# Changes at the interface between a nanobody and a Fusobacterium peptidase domain

## The target surface

The binder covers a patch of strands and loops on a Peptidase S24/S26A/S26B/S26C domain-containing protein from Fusobacterium. The patch combines hydrophobic side chains, exposed backbone and several acidic residues.

Target sequence, possibly one domain of the protein: MDYKKQNTKLRSNLYIKYKKIPLYKRISAGYGACIDEIEDFITVPSVKEFCGDIFAITVYGDSMEDNIPDGSVVFIRRADYVAENKIGAFLINGEIFLKRVSFKENGNLLLKSDNKCYKDIEIKESDDFKTVGIYIGIFEQIEK

Starting nanobody (VHH): EVQLVESGGGLVQAGGSLRLSCVASGIILSDYQMAWYRQPPGNERDWVATILKDSTFYADSVKGRFTVSRDNAKNTLYLQMNSLEPEDTATYYCWDKSNDIWGQGTLVTVSS

Here is the predicted structure of the unmutated complex.
């Protein structure tokens, strides 16, 4: 392995811009799906995958296992839309949920857990419901 | 009488834009779930986009190009279609879940 070749790759990586992503506690139910309590910040590369208004939250529970384990820190890009078969963050009656977007045969929206032990959710007309954003990935620390 | 009427379809060149309207009469549209579907020639009806309260959802094939919205004051559901492709050629239908009614459809033809 040529020393100059390896050094060039390393210096290219060292020029990567970084951004800080706020890590929030559980989101309070509120108008506009506001997150008002920052617990920490996570430094990530400022690359295309982290473009836009992004925040992080700790997942509690196993409803999205094995894709998103309990205790995981996940990144959410704020948005008011989520595509079919993608995981979104949703505020439902004052609580935030990670669910996969699906539709029943009759066209009704169905929010699915990746853990099949959990029941699917249909949003009722009486529910308080808002899209918070799109799940974009799990925070994973580099091992020493 | 209760009905949904779609309009705004027509012939457009690829890369172009159209805005479809779905106007309700005889009912007041709910703040609940409404959707756009499309039926390409010789094929079954496919889901395009849904609005549920203030949240929107899109089929992968239209994500980033189409936007669903509604104006309750005008009793109207909209579908803004940008960057149209020949594969978007279809009859477009609106659906209101609360009343379980469909419109008659409006034809969109995208020429290459």
């Amino acid at each position: 392995m040529d020393y100059k070749k390896q050094n060039t790759k390393l210096r290219s990586n060292l020029y990567i811009k970084y951004k800080k992503i706020p890590l929030y506690k559980r989101i309070s139910a509120g108008y506009g799906a506001c997150i008002d309590e920052i617990e920490d910040f996570i430094t990530v590369p400022s690359v295309k995958e982290f473009c836009g208004d992004i925040f992080a939250i700790t997942v509690y529970g196993d409803s999205m296992e094995d894709n998103i384990p309990d205790g995981s820190v996940v990144f959410i890009r704020r948005a008011d839309y989520v595509a079919e078969n993608k995981i979104g963050a949703f505020l439902i009656n004052g609580e935030i949920f990670l669910k996969r977007v699906s539709f029943k045969e009759n066209g009704n929206l169905l929010l699915k857990s990746d853990n099949k032990c959990y029941k699917d959710i249909e949003i009722k007309e009486s529910d308080d419901f808002k899209t918070v954003g799109i799940y974009i990935g799990i925070f994973e620390q580099i091992e020493k | 009488e209760v009905q949904l009427v779609e309009s705004g379809g027509g012939l457009v060149q690829a890369g172009g834009s159209l805005r479809l309207s779905c106007v309700a009469s005889g009912i007041i549209l709910s703040d609940y779930q409404m959707a756009w579907y499309r039926q390409p020639p010789g094929n079954e009806r496919d889901w395009v986009a849904t609005i549920l309260k203030d949240s929107t959802f899109y089929a992968d094939s239209v994500k980033g190009r189409f936007t669903v919205s509604r104006d309750n004051a005008k009793n109207t559901l909209y579908l803004q279609m940008n960057s149209l492709e020949p594969e978007d050629t279809a009859t477009y239908y609106c659906w209101d879940k609360s009343n379980d009614i469909w419109g008659q459809g409006t034809l969109v033809t995208v020429s290459s």

Numbering is sequential along each chain. Nothing here is measured in a laboratory: both the structures and the effect of each change are computed predictions.

Target F103, L109 and F129 face the binder's CDR2, flanked by the target loops at D80–E84 and I123–D127. Each candidate is built on the current lead, initially the starting nanobody, and compared with it.

## CDR2 and the adjoining CDR1 contact

The variant combining K53Y, S55Y, T56Q and Y58W is predicted to leave the binder far less able to bind. In the lead, these CDR2 residues hydrogen-bond to the target backbone: K53 at E125 and D127, S55 at T131, T56 at D80 and V82, and Y58 at E84. The candidate has no reliable placement. Bulkier side chains may disrupt this close fit, but no single change can be blamed.

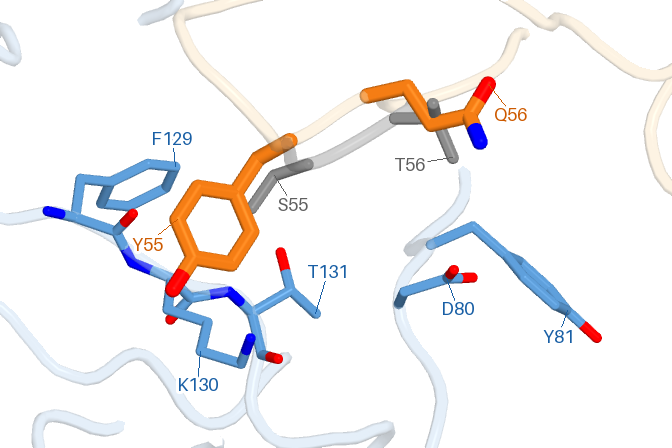
S55Y and T56Q, laid onto the earlier pose near target D80, Y81, F129 and T131, with old side chains gray, new ones orange and target residues blue. Each close-up shows one of several predicted models, with close polar atoms joined by dashes; the text goes by what most predictions agree on, which may be fewer bonds.

Y32F in CDR1 is expected to disfavor binding. Binder Y32 lies against target I123, K124 and E125 and hydrogen-bonds to the I123 backbone. Phenylalanine keeps the ring but lacks the hydroxyl, which may explain why the pose becomes uncertain in this background.

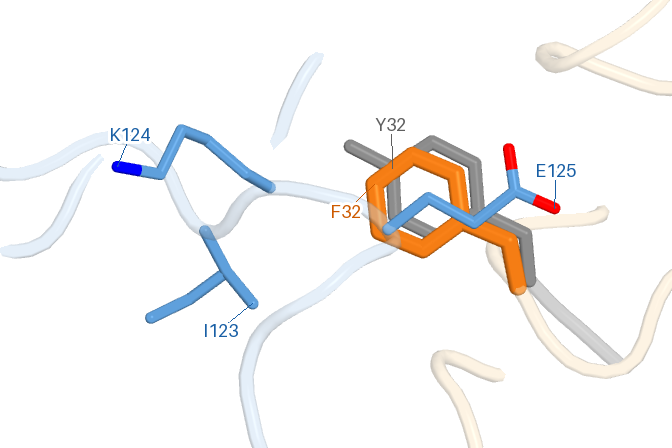
Y32F beside target I123, K124 and E125.

With T50N in CDR2, the target is modelled as engaged about as well as by the current lead. Binder T50 touches target F103, whereas N50 hydrogen-bonds to the backbone of target G107. Elsewhere, binder K63 gains contact with target Y81, and binder T56 loses its backbone-to-backbone bond with target D80. The exchanges appear to balance, and the change is not kept.

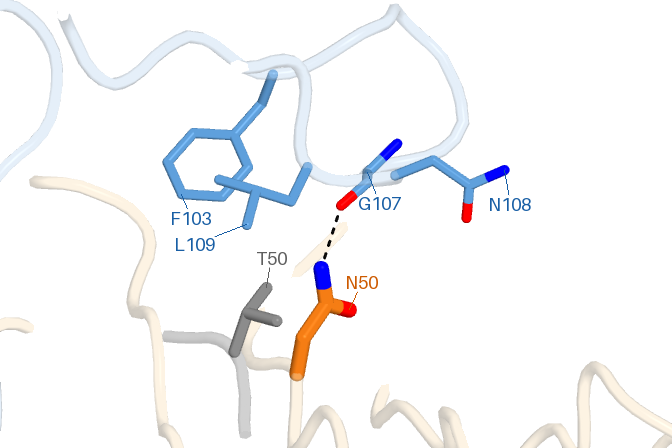
T50N near target F103, G107, N108 and L109.

Once S55V is made, the predicted interaction is severely undermined. Binder S55 rests on target F129 and hydrogen-bonds to both the backbone and side chain of target T131. Valine has no hydroxyl and adds a branch, either of which could explain the lack of a dependable pose.

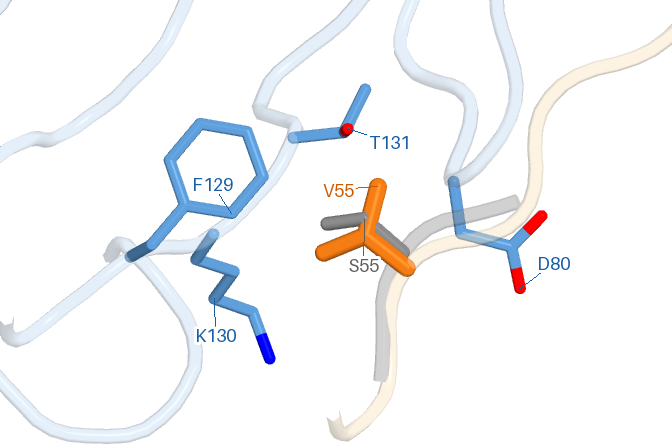
S55V on the earlier pose, near target D80, F129, K130 and T131.

## The hydrophobic center

The F57N variant is thought to be far less able to bind. Binder F57, in CDR2, nestles among target V82, F90, V101, F103, L109 and F129. Asparagine is smaller and polar, a likely mismatch for this nonpolar pocket, and no credible complex emerges.

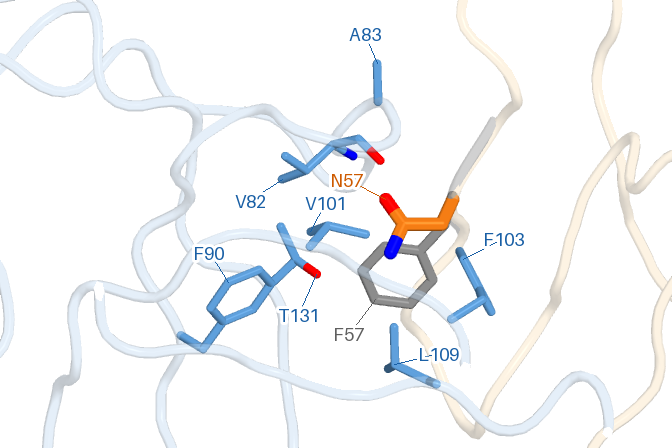
F57N on the earlier pose, among target V82, F90, V101, F103 and L109.

F57Y is predicted to strongly disfavor binding. The ring remains, yet the binder's placement becomes uncertain. The added hydroxyl probably lacks room or a hydrogen-bonding partner in the pocket.

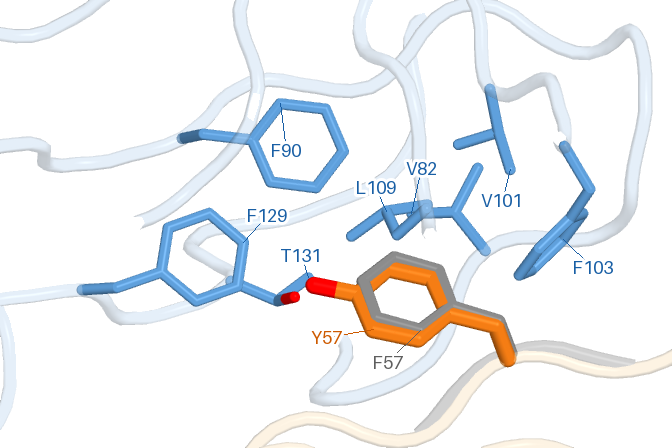
F57Y on the earlier pose, among target V82, F90, V101, F103, L109 and F129.

With F57V, computed engagement is far worse than for the current lead, again without a settled pose. Valine is nonpolar but presumably too short to fill the space. Together, these replacements suggest that the pocket selects for shape as well as hydrophobicity.

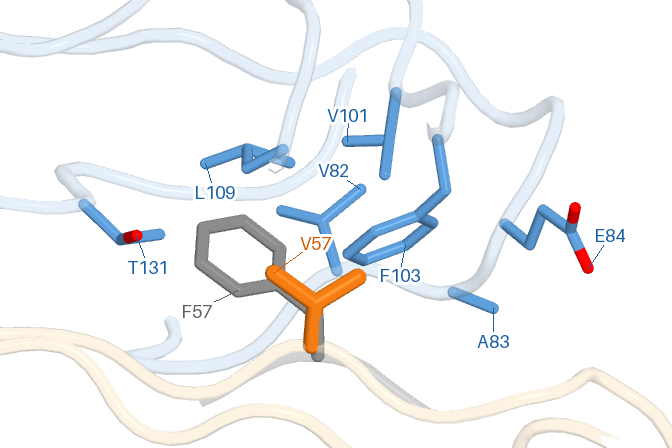
F57V on the earlier pose, near target V82, V101, F103 and L109.

Once T50I is made, the modelled interaction is greatly weakened. Isoleucine might seem suited to target F103, which binder T50 touches, but it yields no trustworthy complex. Since asparagine is tolerated, this position may prefer a compact polar side chain.

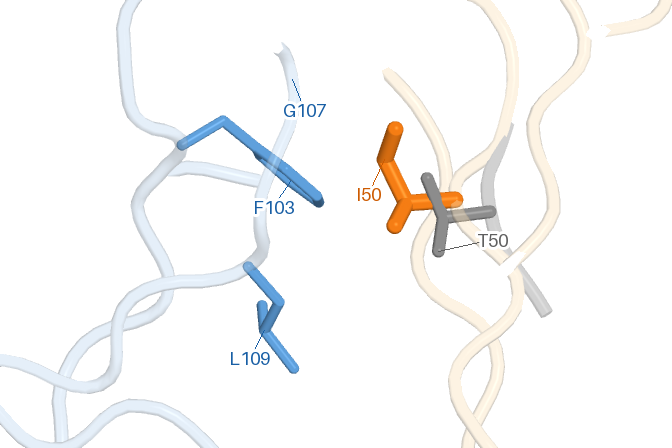
T50I on the earlier pose, near target F103, G107 and L109.

The variant carrying Y32D, L52K, F57R and Y58F is expected to be far less able to bind. In the lead, binder L52 lies on target L109, I123 and F129, and binder Y58 on target Y81. The candidate, which cannot be placed reliably, puts charges at the hydrophobic center and another near target E125. Burying charge is a plausible cost, though the effects cannot be separated.

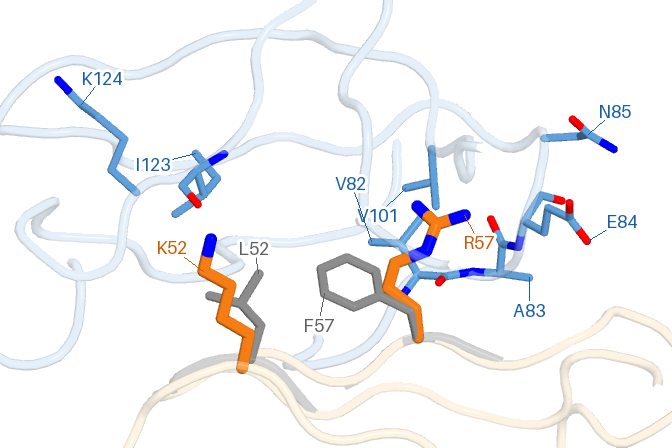
F57R and L52K on the earlier pose, near target V82, E84, V101, I123 and K124.

Together, T50Y, F57Y, K97Y and S98N are predicted to strongly disfavor binding. In the lead's CDR3, K97 touches target N108 and S98 only grazes target E125. No convincing pose remains. F57Y alone has a similar effect, so the candidate says little about the other changes.

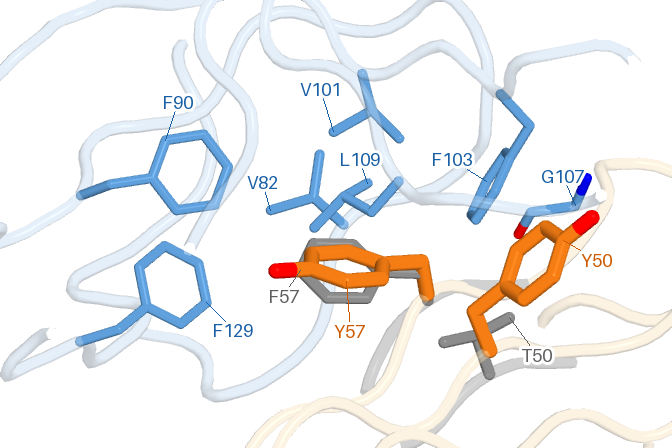
F57Y and T50Y on the earlier pose, near target V82, F90, F103, G107 and L109.

## The rim of CDR2 and the CDR3 contacts

With T56P in CDR2, the target is predicted to be engaged better than by the current lead. Binder T56 forms backbone hydrogen bonds with target D80 and V82, whereas P56 simply rests against D80. Elsewhere, binder Q33 and Y37 gain hydrogen bonds to target N108 and the N106 backbone, respectively, and binder W47 meets target G107. Binder F57 loses contact with target F90 and V101, and binder K97 with target N108. Proline restricts the backbone and may seat the binder more favorably. This candidate becomes the lead.

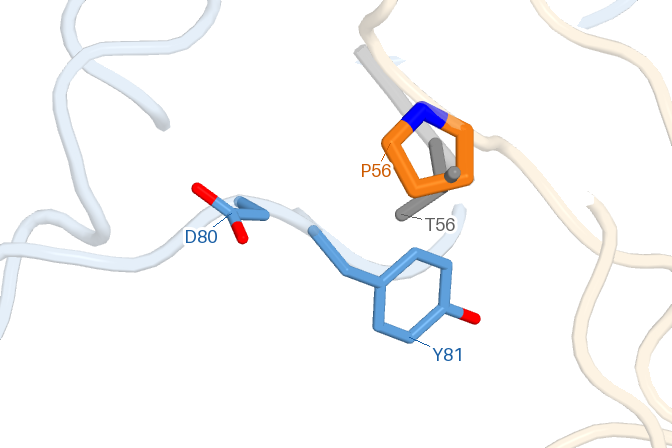
T56P beside target D80 and Y81.

Once K97R is made, the computed interaction is strengthened. Binder K97 now only brushes target N108, while R97 forms a salt bridge with target E122. Arginine's reach and broad charged tip probably suit this acidic edge. The change joins T56P in the lead.

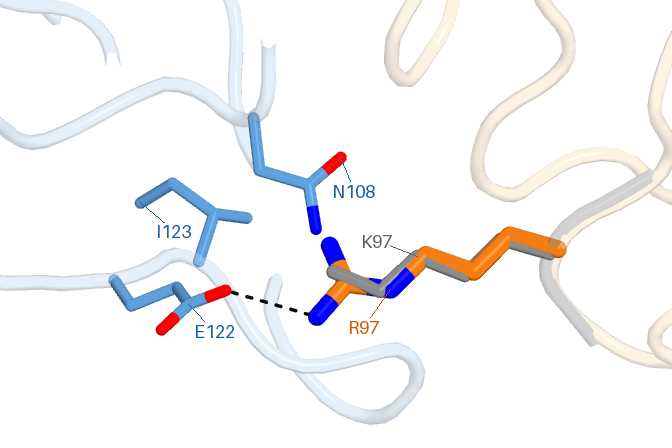
K97R near target N108, E122 and I123.

The Y58R variant is thought to be far less able to bind. Binder Y58 lies against target Y81, but R58 finds no lasting contact and the binder shifts position. The aromatic contact may help hold this side of CDR2 in place.

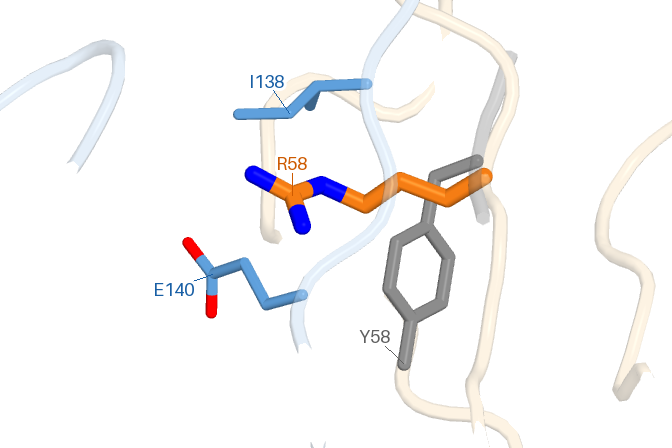
Y58R near target I138 and E140, with the old binder laid onto the new pose.

R97Q is expected to strongly disfavor binding. Neutral Q97 trades the salt bridge with target E122 for a hydrogen bond to target N108, and binder K53 loses contact with target F129. Losing positive charge near an acidic loop may contribute, although these contacts do not fully explain so large a drop.

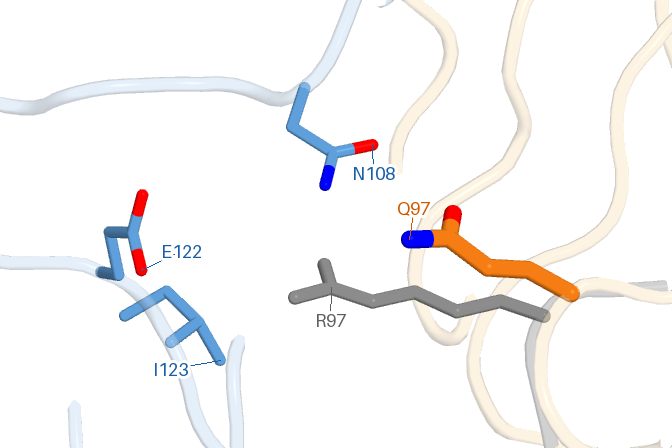
R97Q near target N108, E122 and I123.

With S55H, modelled engagement is far worse than for the current lead, and the pose is uncertain. Histidine can form hydrogen bonds, but its ring probably cannot fit where serine meets target F129 and T131. As with valine, added bulk seems poorly tolerated.

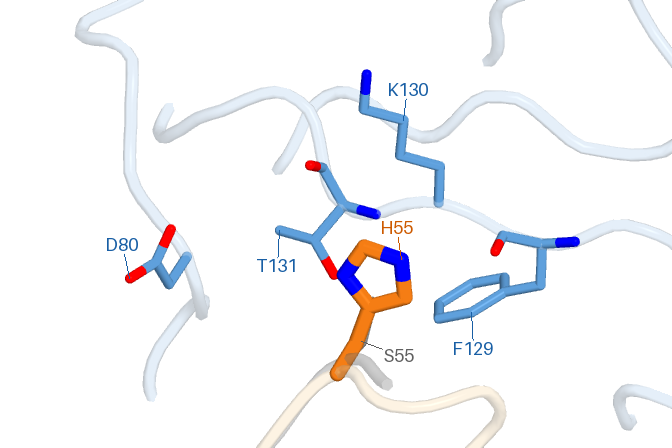
S55H near target D80, F129, K130 and T131.

## The face around target I123–F129

Once Y32F, K53Y, D54G and F57L are made, the predicted interaction is severely undermined, leaving no reliable pose. Binder D54 has no persistent target contact to lose. However, Y32F removes a hydroxyl, K53Y removes the amine suited to the target backbone at E125 and D127, and F57L removes the ring lying on target F103, L109 and F129. Any of these could contribute.

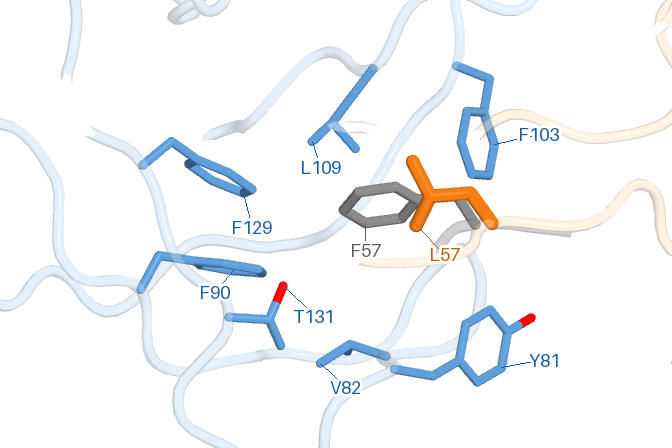
F57L near target V82, F90, F103, L109 and F129.

The variant with Y32F, M34T, D54G and S98T is predicted to be better able to bind. Binder F32 loses the hydrogen bond to target I123 but still lies along I123–E125. Binder T98 keeps the hydrogen bond that S98 makes to target E125 in the lead and adds packing against it. Binder positions 34 and 54 make no lasting contact before or after, and the salt bridge from binder R97 to target E122 disappears. No single change can be credited, but the earlier cost of Y32F appears to depend on context. All four changes enter the lead.

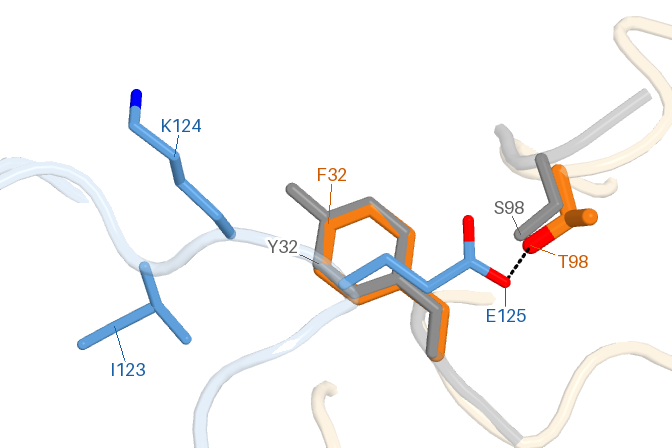
Y32F and S98T beside target I123, K124 and E125.

L52P in CDR2 is computed to strongly disfavor binding. Binder L52 spans target L109, I123 and F129, and the proline variant has no dependable placement. Proline probably shortens this hydrophobic reach and may distort the loop.

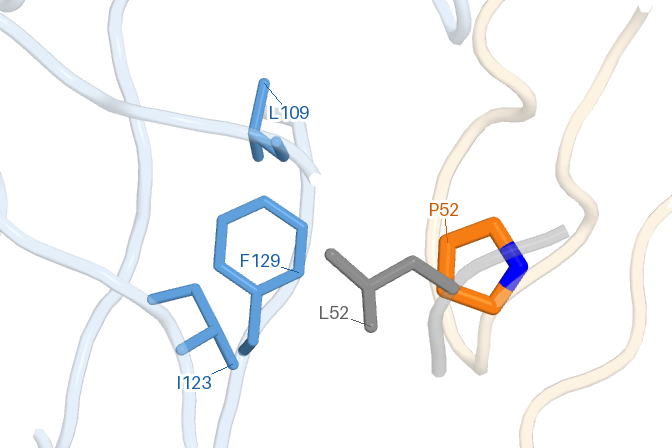
L52P on the earlier pose, near target L109, I123 and F129.

## What the target favors

The best design carries Y32F, M34T, D54G, T56P, K97R and S98T. It has a confidently modelled interface and is predicted to bind far better than the starting nanobody.

Final sequence: EVQLVESGGGLVQAGGSLRLSCVASGIILSDFQTAWYRQPPGNERDWVATILKGSPFYADSVKGRFTVSRDNAKNTLYLQMNSLEPEDTATYYCWDRTNDIWGQGTLVTVSS

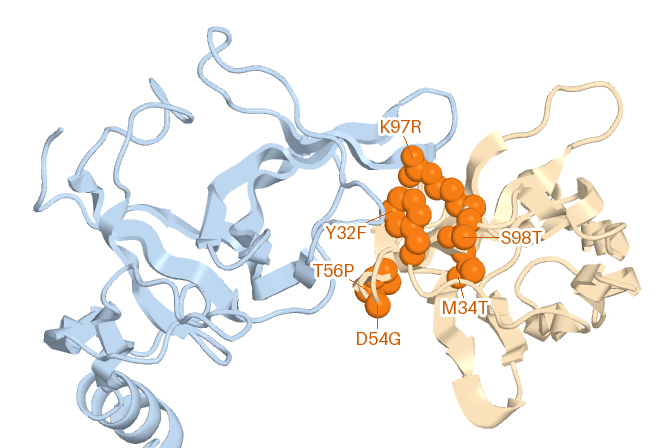
The final complex, with the target pale blue, the binder pale orange and side chains that differ from the start as orange spheres.

The predictions favor a hydrophobic center made of binder F57 and L52 against target F103, L109, I123 and F129. Around it, they favor a small hydroxyl-bearing residue at binder 55 for target T131, proline at 56 beside target D80, and an aromatic ring at 58 against target Y81. Binder 50 accepts threonine or asparagine.

Along the target's acidic loop, the best design uses a ring at binder 32, lysine at 53 and threonine at 98, though K53 and T98 are never tested in isolation. Arginine is preferred to lysine or glutamine at binder 97, even though its salt bridge is absent from the final model. Binder D60 sits near target E84, a possible repulsion that remains untested.

The predictions argue against replacing binder F57, even with tyrosine, and against bulk at 55, isoleucine at 50, proline at 52 or arginine at 58.